# A nanobody against MraZ, side chain by side chain

The surface covered by this nanobody was a largely polar patch of helices and loops on MraZ, a transcriptional regulator from Enterobacterales.

The target: MFRGATVVNLDSKGRLAVPTRYRDLLNEEMQGQMVCTIDLHQPCLLLYPLPEWEIIEQKLSRLSSMISAERRIQRLLLGHASECQMDGSGRLLIAATLRQHAGLSKEVMLVGQLNKFELWDEQTWYQQVKDDIDAQQSTQEPLSERLQDLSL

The starting nanobody: QVKLEESGGGSVQAGGSLRLSCAASGHAFRIIKAGWFRQVPGKEREGVARIIPARSFIWYADSVRDRFTISQDNAKNTVYLQMNSLKLEDTAIYYCTLLVTDLDDLDETADVWGQGTQVTVSS

Here is the predicted structure of the unmutated complex.
Amino acid sequence: MFRGATVVNLDSKGRLAVPTRYRDLLNEEMQGQMVCTIDLHQPCLLLYPLPEWEIIEQKLSRLSSMISAERRIQRLLLGHASECQMDGSGRLLIAATLRQHAGLSKEVMLVGQLNKFELWDEQTWYQQVKDDIDAQQSTQEPLSERLQDLSL
Amino acid sequence: QVKLEESGGGSVQAGGSLRLSCAASGHAFRIIKAGWFRQVPGKEREGVARIIPARSFIWYADSVRDRFTISQDNAKNTVYLQMNSLKLEDTAIYYCTLLVTDLDDLDETADVWGQGTQVTVSS
Repeated sequence: MFRGATVVNLDSKGRLAVPTRYRDLLNEEMQGQMVCTIDLHQPCLLLYPLPEWEIIEQKLSRLSSMISAERRIQRLLLGHASECQMDGSGRLLIAATLRQHAGLSKEVMLVGQLNKFELWDEQTWYQQVKDDIDAQQSTQEPLSERLQDLSL
Repeated sequence: QVKLEESGGGSVQAGGSLRLSCAASGHAFRIIKAGWFRQVPGKEREGVARIIPARSFIWYADSVRDRFTISQDNAKNTVYLQMNSLKLEDTAIYYCTLLVTDLDDLDETADVWGQGTQVTVSS
């Protein structure tokens, strides 16, 4: 289970160091194999361990290419999917096209999201957090059923 | 390598409009992200607007939302800030910033900043 946000730096070749707290799990359970793709809605990347990505691929394989919206989702997620392997120094190479797509500068936020990570430009991440906080404080919309049952 | 030329600043009456331009020149590059910041002397620099073209992502500071519009002309490698309904508090030095990639080496990216252009709003 991946949690929390950590600033990591991209080097000049587009590599980032995976935080040490995740390296043993990723190496032992996933052979350091990851897949990176775009997010459908947000200006970030999704970074999955390969076994988790394979679950996503199975779901995508069940979509119909005859339905325009479903084919578009396949094209976006599968078409941008880039395999990456954690190296001996615990670094991952993020493909240049993906880094450009998400507008990643040197400082990147690696955000744990349970079964995957999100990669954000650091400044864009802080703006997203601010917008989320403002929305949470100002919204009067009905809570979803799951949110109504959530006790914190 | 990539150089920025900012223009379009100056003095204007409150309620007026200005359009700032940020023209990028250099060898074989693409704009990945663009933004405008502003600074009032004695205060911290603040973000005004940002665009990530590949995501169709545009952000504005609350103080300028609905009055300012960021846009891009790829053919001219130019980013614009259209400022309408200007207020006294919009008086500042405005800086353009770009994240660019080298088309001959897509792994090479650079953050480039303009020198700033003065905008002065008077009553």

Numbering runs sequentially along each chain, without an antibody scheme. Every structure was computed, and the effect of each mutation was inferred from how a prediction rated the interface; nothing was measured. Each mutant was built on the best design so far, which I'll call the template.

## The surface around the target's Gln100 and Pro43

Let's begin with R30L/I52R. The binder's Arg30, in CDR1, hydrogen-bonded to the target's Gln100, while Ile52, in CDR2, only grazed the target around Pro43 and Gly103. Swapping in this pair was predicted to leave a far weaker binder. No reliable pose emerged. Leucine cannot make that hydrogen bond, and arginine may have been too large for position 52, but I can't separate the effects.

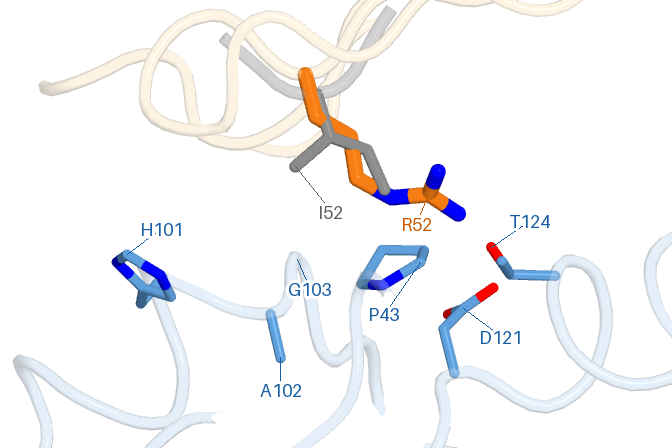
I52R laid onto the earlier design's pose near the target's Pro43, His101 and Gly103, with the old side chain gray, the new one orange and target residues blue. Each close-up shows one of several predicted models, with close polar atoms joined by dashes; the text goes by what most predictions agree on, which may be fewer bonds.

F57L changed a CDR2 ring that rested against the target's Pro43 and Thr124. In this mutant, the predicted interaction was greatly weakened, and the model could not place the binder with confidence. Aromatic rings pack well against proline, and leucine probably lacked the broad, flat face needed here.

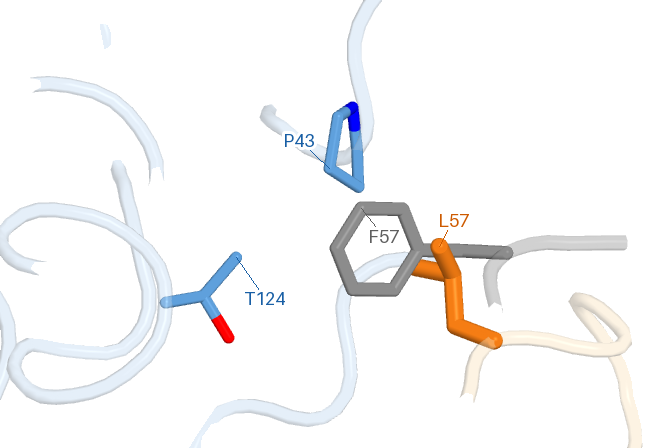
F57L beside the target's Pro43 and Thr124.

I32L/T101E altered Ile32 in CDR1 and Thr101 in CDR3, both lying against the target's Gln100. The model suggested it would render the binder much less potent than the template. With no dependable pose, I can only suspect the added charge or the loss of beta-branched shapes.

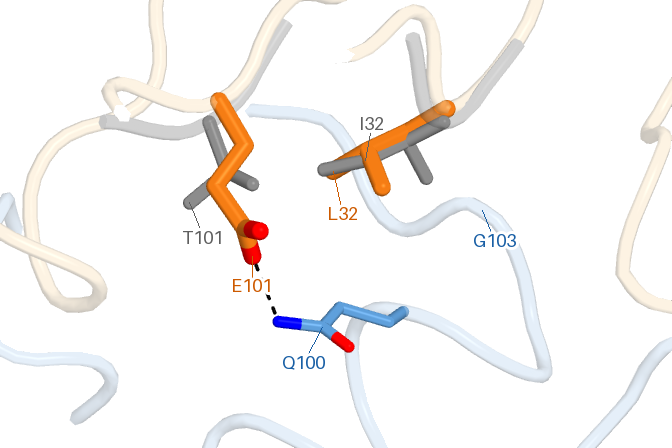
I32L and T101E near the target's Gln100 and Gly103.

## CDR2 against the target's Pro43 and His101

R50E/R55Y replaced two CDR2 arginines. Arg50 formed a salt bridge with the target's Asp121 and contacted Gln123 and Thr124. Arg55 hydrogen-bonded to the target's His101 and the backbone of Asp39 and Gln42, and packed against Pro43 and His101. Applied to the template, the pair strongly disfavored predicted binding. The complex became uncertain. Glutamate facing an aspartate would invite repulsion, though tyrosine may have contributed too.

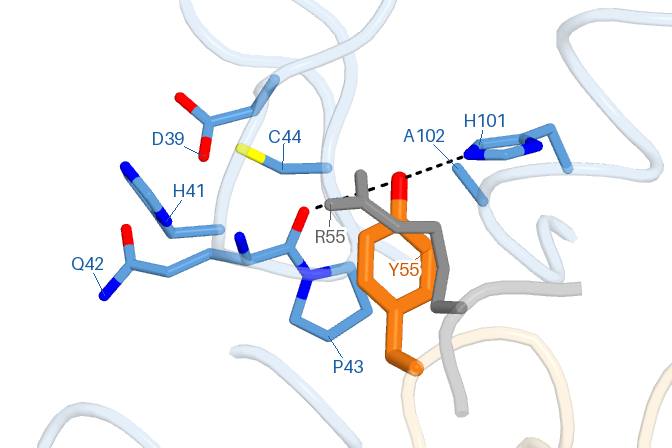
R55Y near the target's Asp39, Gln42, Pro43 and His101.

R55K changed that same hydrogen-bonding Arg55 alone, keeping the charge. The mutant's predicted affinity sank far below the template's, with no trustworthy pose. Apparently positive charge was not enough: lysine's amine cannot reproduce the spread of donors on arginine's flat guanidinium.

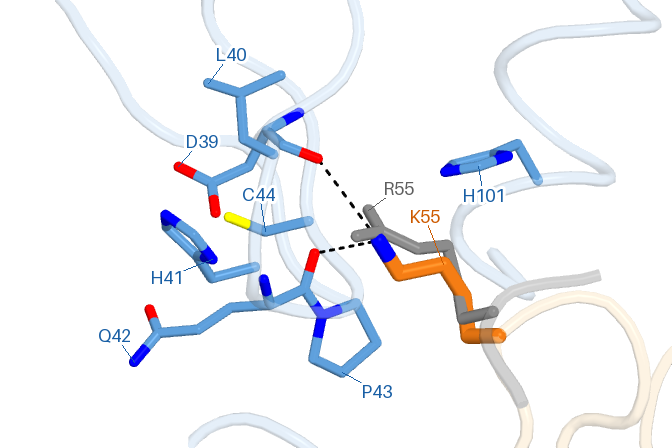
R55K near the target's Asp39, Gln42, Pro43 and His101.

R55Q put a neutral amide in place of Arg55 and its reach to the target's backbone. This mutant was expected to bind less avidly than the template. Gln55 still packed on the target's Pro43 and His101 and hydrogen-bonded to the His101 backbone, and the binder's Asp111 gained a hydrogen bond to the target's Ser105. The bonds to the target's Asp39 and Gln42 were gone, which probably explained the cost.

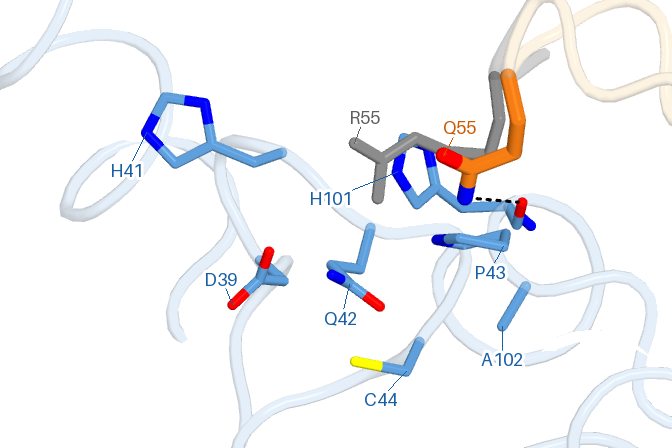
R55Q near the target's Asp39, Gln42, Pro43 and His101.

F57Y added a hydroxyl to the ring lying on the target's Pro43 and Thr124. Swapping it in gave a stronger predicted binder, and Tyr57 was carried forward. The ring kept both partners, and the binder's Asp111 again bonded to the target's Ser105. Tyrosine's more polar edge may suit this surface, but no new contact from the hydroxyl explained the gain.

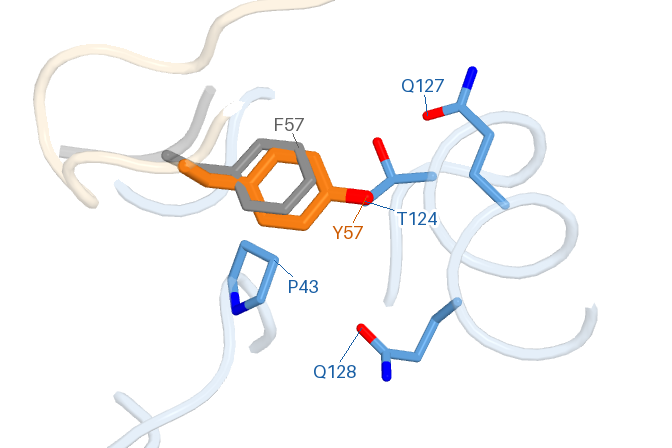
F57Y with the target's Pro43, Thr124, Gln127 and Gln128.

I32Q/R55Q changed both the isoleucine beside the target's Gln100 and the arginine bonded to its Asp39 and Gln42. Here the modelled interaction was severely weakened, and no convincing pose remained. R55Q alone had cost less on the earlier template, so a polar residue at 32 probably added to the damage.

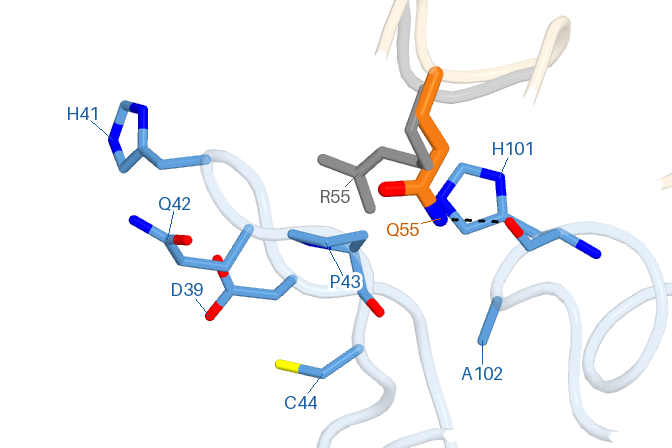
R55Q, from the double mutant, near the target's Gln42, Pro43 and His101.

R55N/E108V shortened Arg55, still bonded to the target's backbone, and replaced a CDR3 glutamate with no steady target contact. The pair was predicted to make the binder more potent and became the template. Asn55 made the same kinds of contact as Gln55 had, and Val108 had no steady partner. The binder's Ile52 settled onto the target's Ala102 and Gly103, while its Lys33, Leu99 and Thr101 gave up contacts. A compact amide may have let CDR2 sit closer, or removing the glutamate may have helped; neither mutation was tested alone.

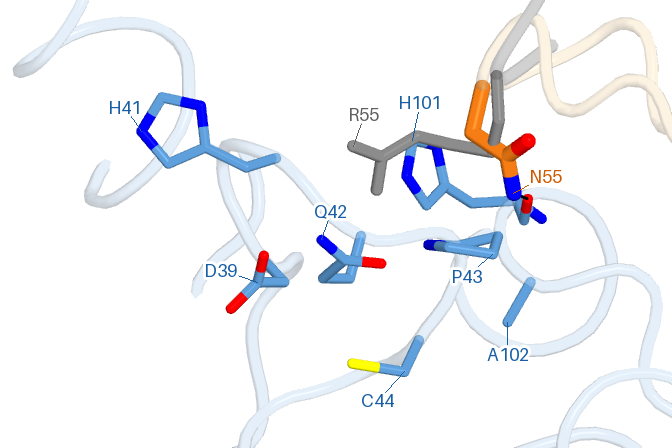
R55N near the target's Gln42, Pro43, His101 and Ala102.

## CDR1 and the target's polar side chains

R30T replaced the arginine that hydrogen-bonded to the target's Gln100. Applied to the template, it disfavored binding in the prediction. Thr30 made no lasting contact, presumably because it was too short to reach.

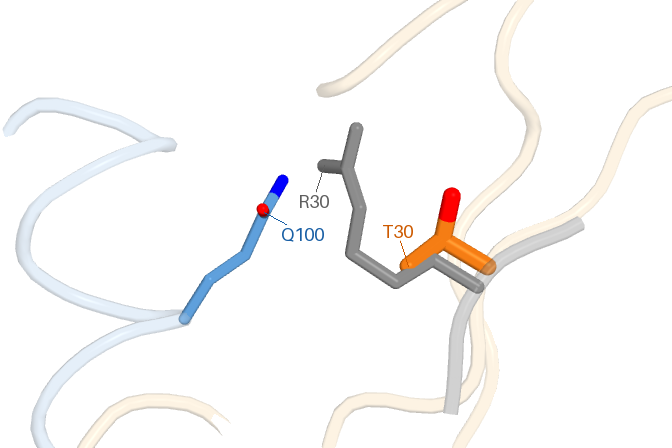
R30T beside the target's Gln100.

In K33R/Y57V, the outgoing CDR1 lysine had bonded to the target's Gly103 backbone and formed a salt bridge with Asp121, and the tyrosine had covered Pro43 and Thr124. Computed affinity fell far below the template's, and the pose was unresolved. Losing the ring fitted the leucine result, so I can't say whether Arg33 was harmful itself.

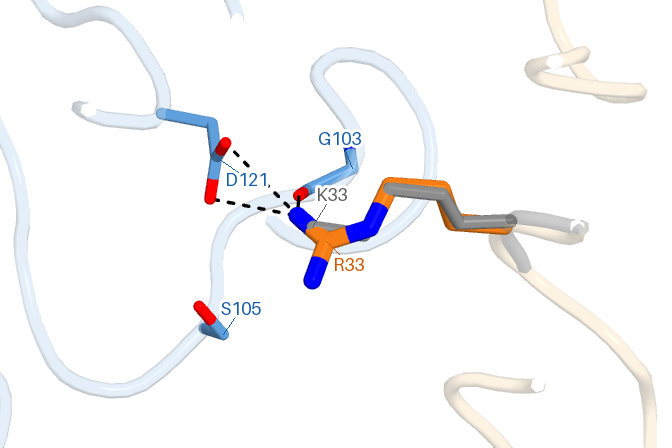
K33R near the target's Gly103, Ser105 and Asp121.

## CDR3 and CDR2 across the target's helices

Now take R50N/D107E. In this template Arg50 hydrogen-bonded to the target's Gln123 and Gln127, and Asp107, in CDR3, paired with the target's Arg99. The mutant was expected to bind more avidly, and both mutations were kept. Asn50 retained the bond to Gln127, while Glu107 formed its salt bridge with the target's Lys13 instead. The binder's Val108 now packed on the target's Leu10, and its Lys33 traded the target's Gly103 for Gln123. The longer acid may have helped CDR3 engage the target's N-terminal loop, although the credit belongs to the pair.

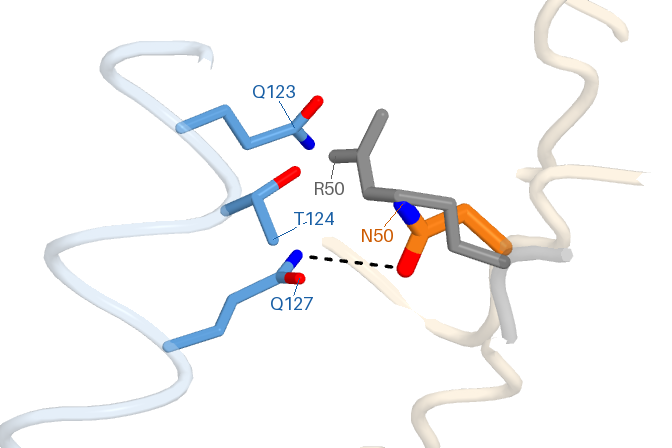
R50N near the target's Gln123, Thr124 and Gln127.

I52G/L106F removed the side chain on the target's Ala102 and Gly103 and enlarged a CDR3 leucine, which packed on the target's Ala96 and bonded through its backbone to Arg99. Swapping these in left a much weaker predicted binder. The pose shifted: Phe106 lay on the target's Ala96, Thr97 and Gln100, Gly52 had no steady contact, and the binder's Ala54 and Asn55 lost packing on the target's His101 and Pro43, respectively. A gap under CDR2, extra bulk in CDR3, or both could have moved the binder.

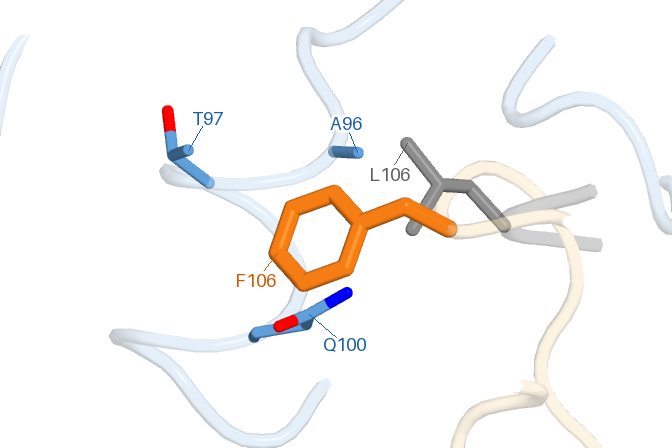
L106F with the target's Ala96, Thr97 and Gln100.

L99M/L106I exchanged two CDR3 leucines, which lay on the target's Ser105 and Ala96, respectively. In this mutant the predicted interaction was about preserved, and the template stayed unchanged. Met99 touched the target's Gly103 as well as Ser105, and Ile106 kept Ala96. The binder's Glu107 switched to the target's Arg99, while Val108 lost the target's Leu10 and Ser12. Similar hydrophobic side chains seemed tolerated, with gains and losses perhaps cancelling.

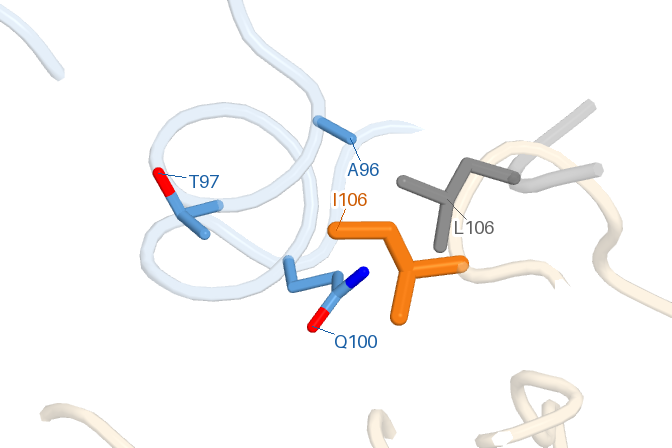
L106I with the target's Ala96, Thr97 and Gln100.

N50R/L99P restored arginine where asparagine had bonded to the target's Gln127, and put proline in place of the leucine on Ser105. The pair was predicted to render the binder more potent, and it became the template. Arg50 formed a salt bridge with the target's Asp121 and packed on Gln123 and Thr124, while Pro99 kept Ser105. The binder's Lys33 gained contacts with the target's Gly103, Ser105 and Asp121, as Arg30 and Ile32 released the target's Gln100. Proline may have stiffened CDR3 while arginine supplied a complementary charge. Since position 50 had now changed in both directions within improved pairs, its own contribution remained uncertain.

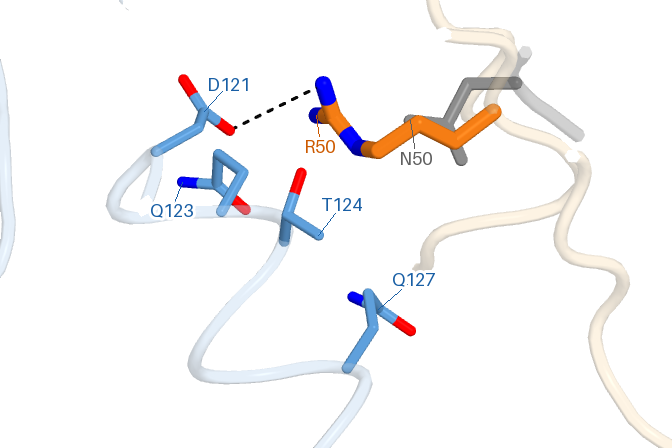
N50R near the target's Asp121, Gln123, Thr124 and Gln127.

## The surface around the target's Asp121 and Thr124

I32L/R50F changed an isoleucine now just brushing the target's Gln100, Gly103 and Leu104, along with the arginine paired with Asp121. Applied to the template, it heavily disfavored modelled binding, leaving no credible pose. Phenylalanine could offer these polar neighbors neither charge nor hydrogen bonds, but I32L had appeared in an earlier poor mutant too.

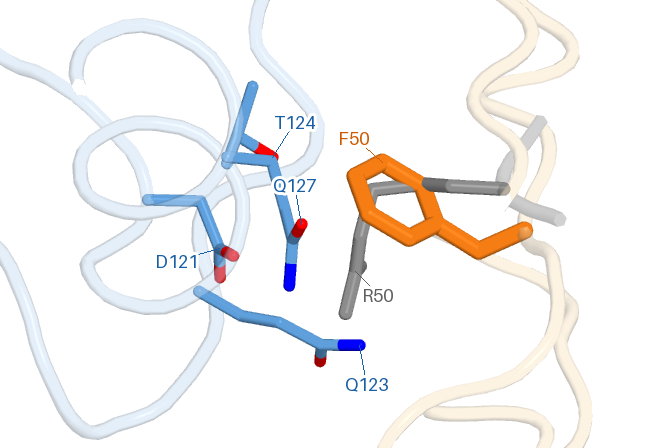
R50F near the target's Asp121, Gln123, Thr124 and Gln127.

Y57M put a flexible chain in place of the ring on the target's Pro43 and Thr124. Predicted affinity dropped far below the template's. Met57 held Thr124 but lost Pro43, and the binder's Asn55 no longer packed on the target's His101. As with leucine, hydrophobicity without a ring seemed insufficient.

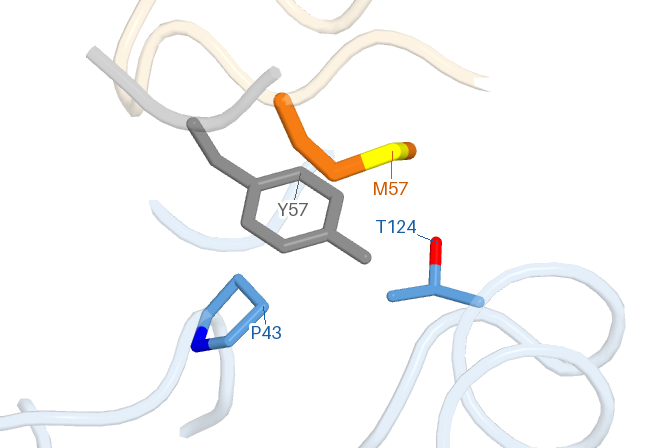
Y57M beside the target's Pro43 and Thr124.

## The whole interface

The best design overall came from the N50R/L99P mutant. Relative to the start it carried R55N/F57Y/L99P/D107E/E108V, and it was predicted to bind far better, with a confidently modelled interface.

Its sequence: QVKLEESGGGSVQAGGSLRLSCAASGHAFRIIKAGWFRQVPGKEREGVARIIPANSYIWYADSVRDRFTISQDNAKNTVYLQMNSLKLEDTAIYYCTLPVTDLDDLEVTADVWGQGTQVTVSS

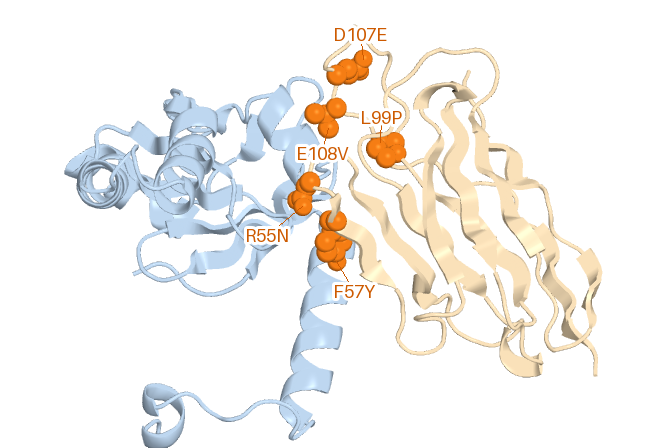
The final complex, with the target pale blue, the binder pale orange and side chains that differ from the start as orange spheres.

So what did this target want? Most clearly, the predictions favored an aromatic ring at binder position 57, tyrosine over phenylalanine, across the target's Pro43 and Thr124. Nearby, they favored keeping Ile52 on the target's Ala102 and Gly103. Position 55 worked with arginine, or with asparagine alongside E108V, packing on the target's Pro43 and His101. The target's Asp121 was met by the binder's Lys33 and Arg50, though asparagine also served at 50.

In CDR3, the favored combination had Pro99 on the target's Ser105, a medium-sized aliphatic residue at 106 on the target's Ala96, and Glu107 against the target's Ser12. The binder's Val108 ended up nestled among the target's Leu10, Ser12, Arg99, Ser105 and Lys106. These CDR3 preferences all came from paired mutations.

The predictions argued against nonaromatic residues at binder position 57, lysine or glutamine at 55, and shortening Arg30 while it reached the target's Gln100. More tentatively, because these were tried only in pairs, they argued against an acid or a hydrophobic ring at 50 and against replacing Ile32 or Ile52.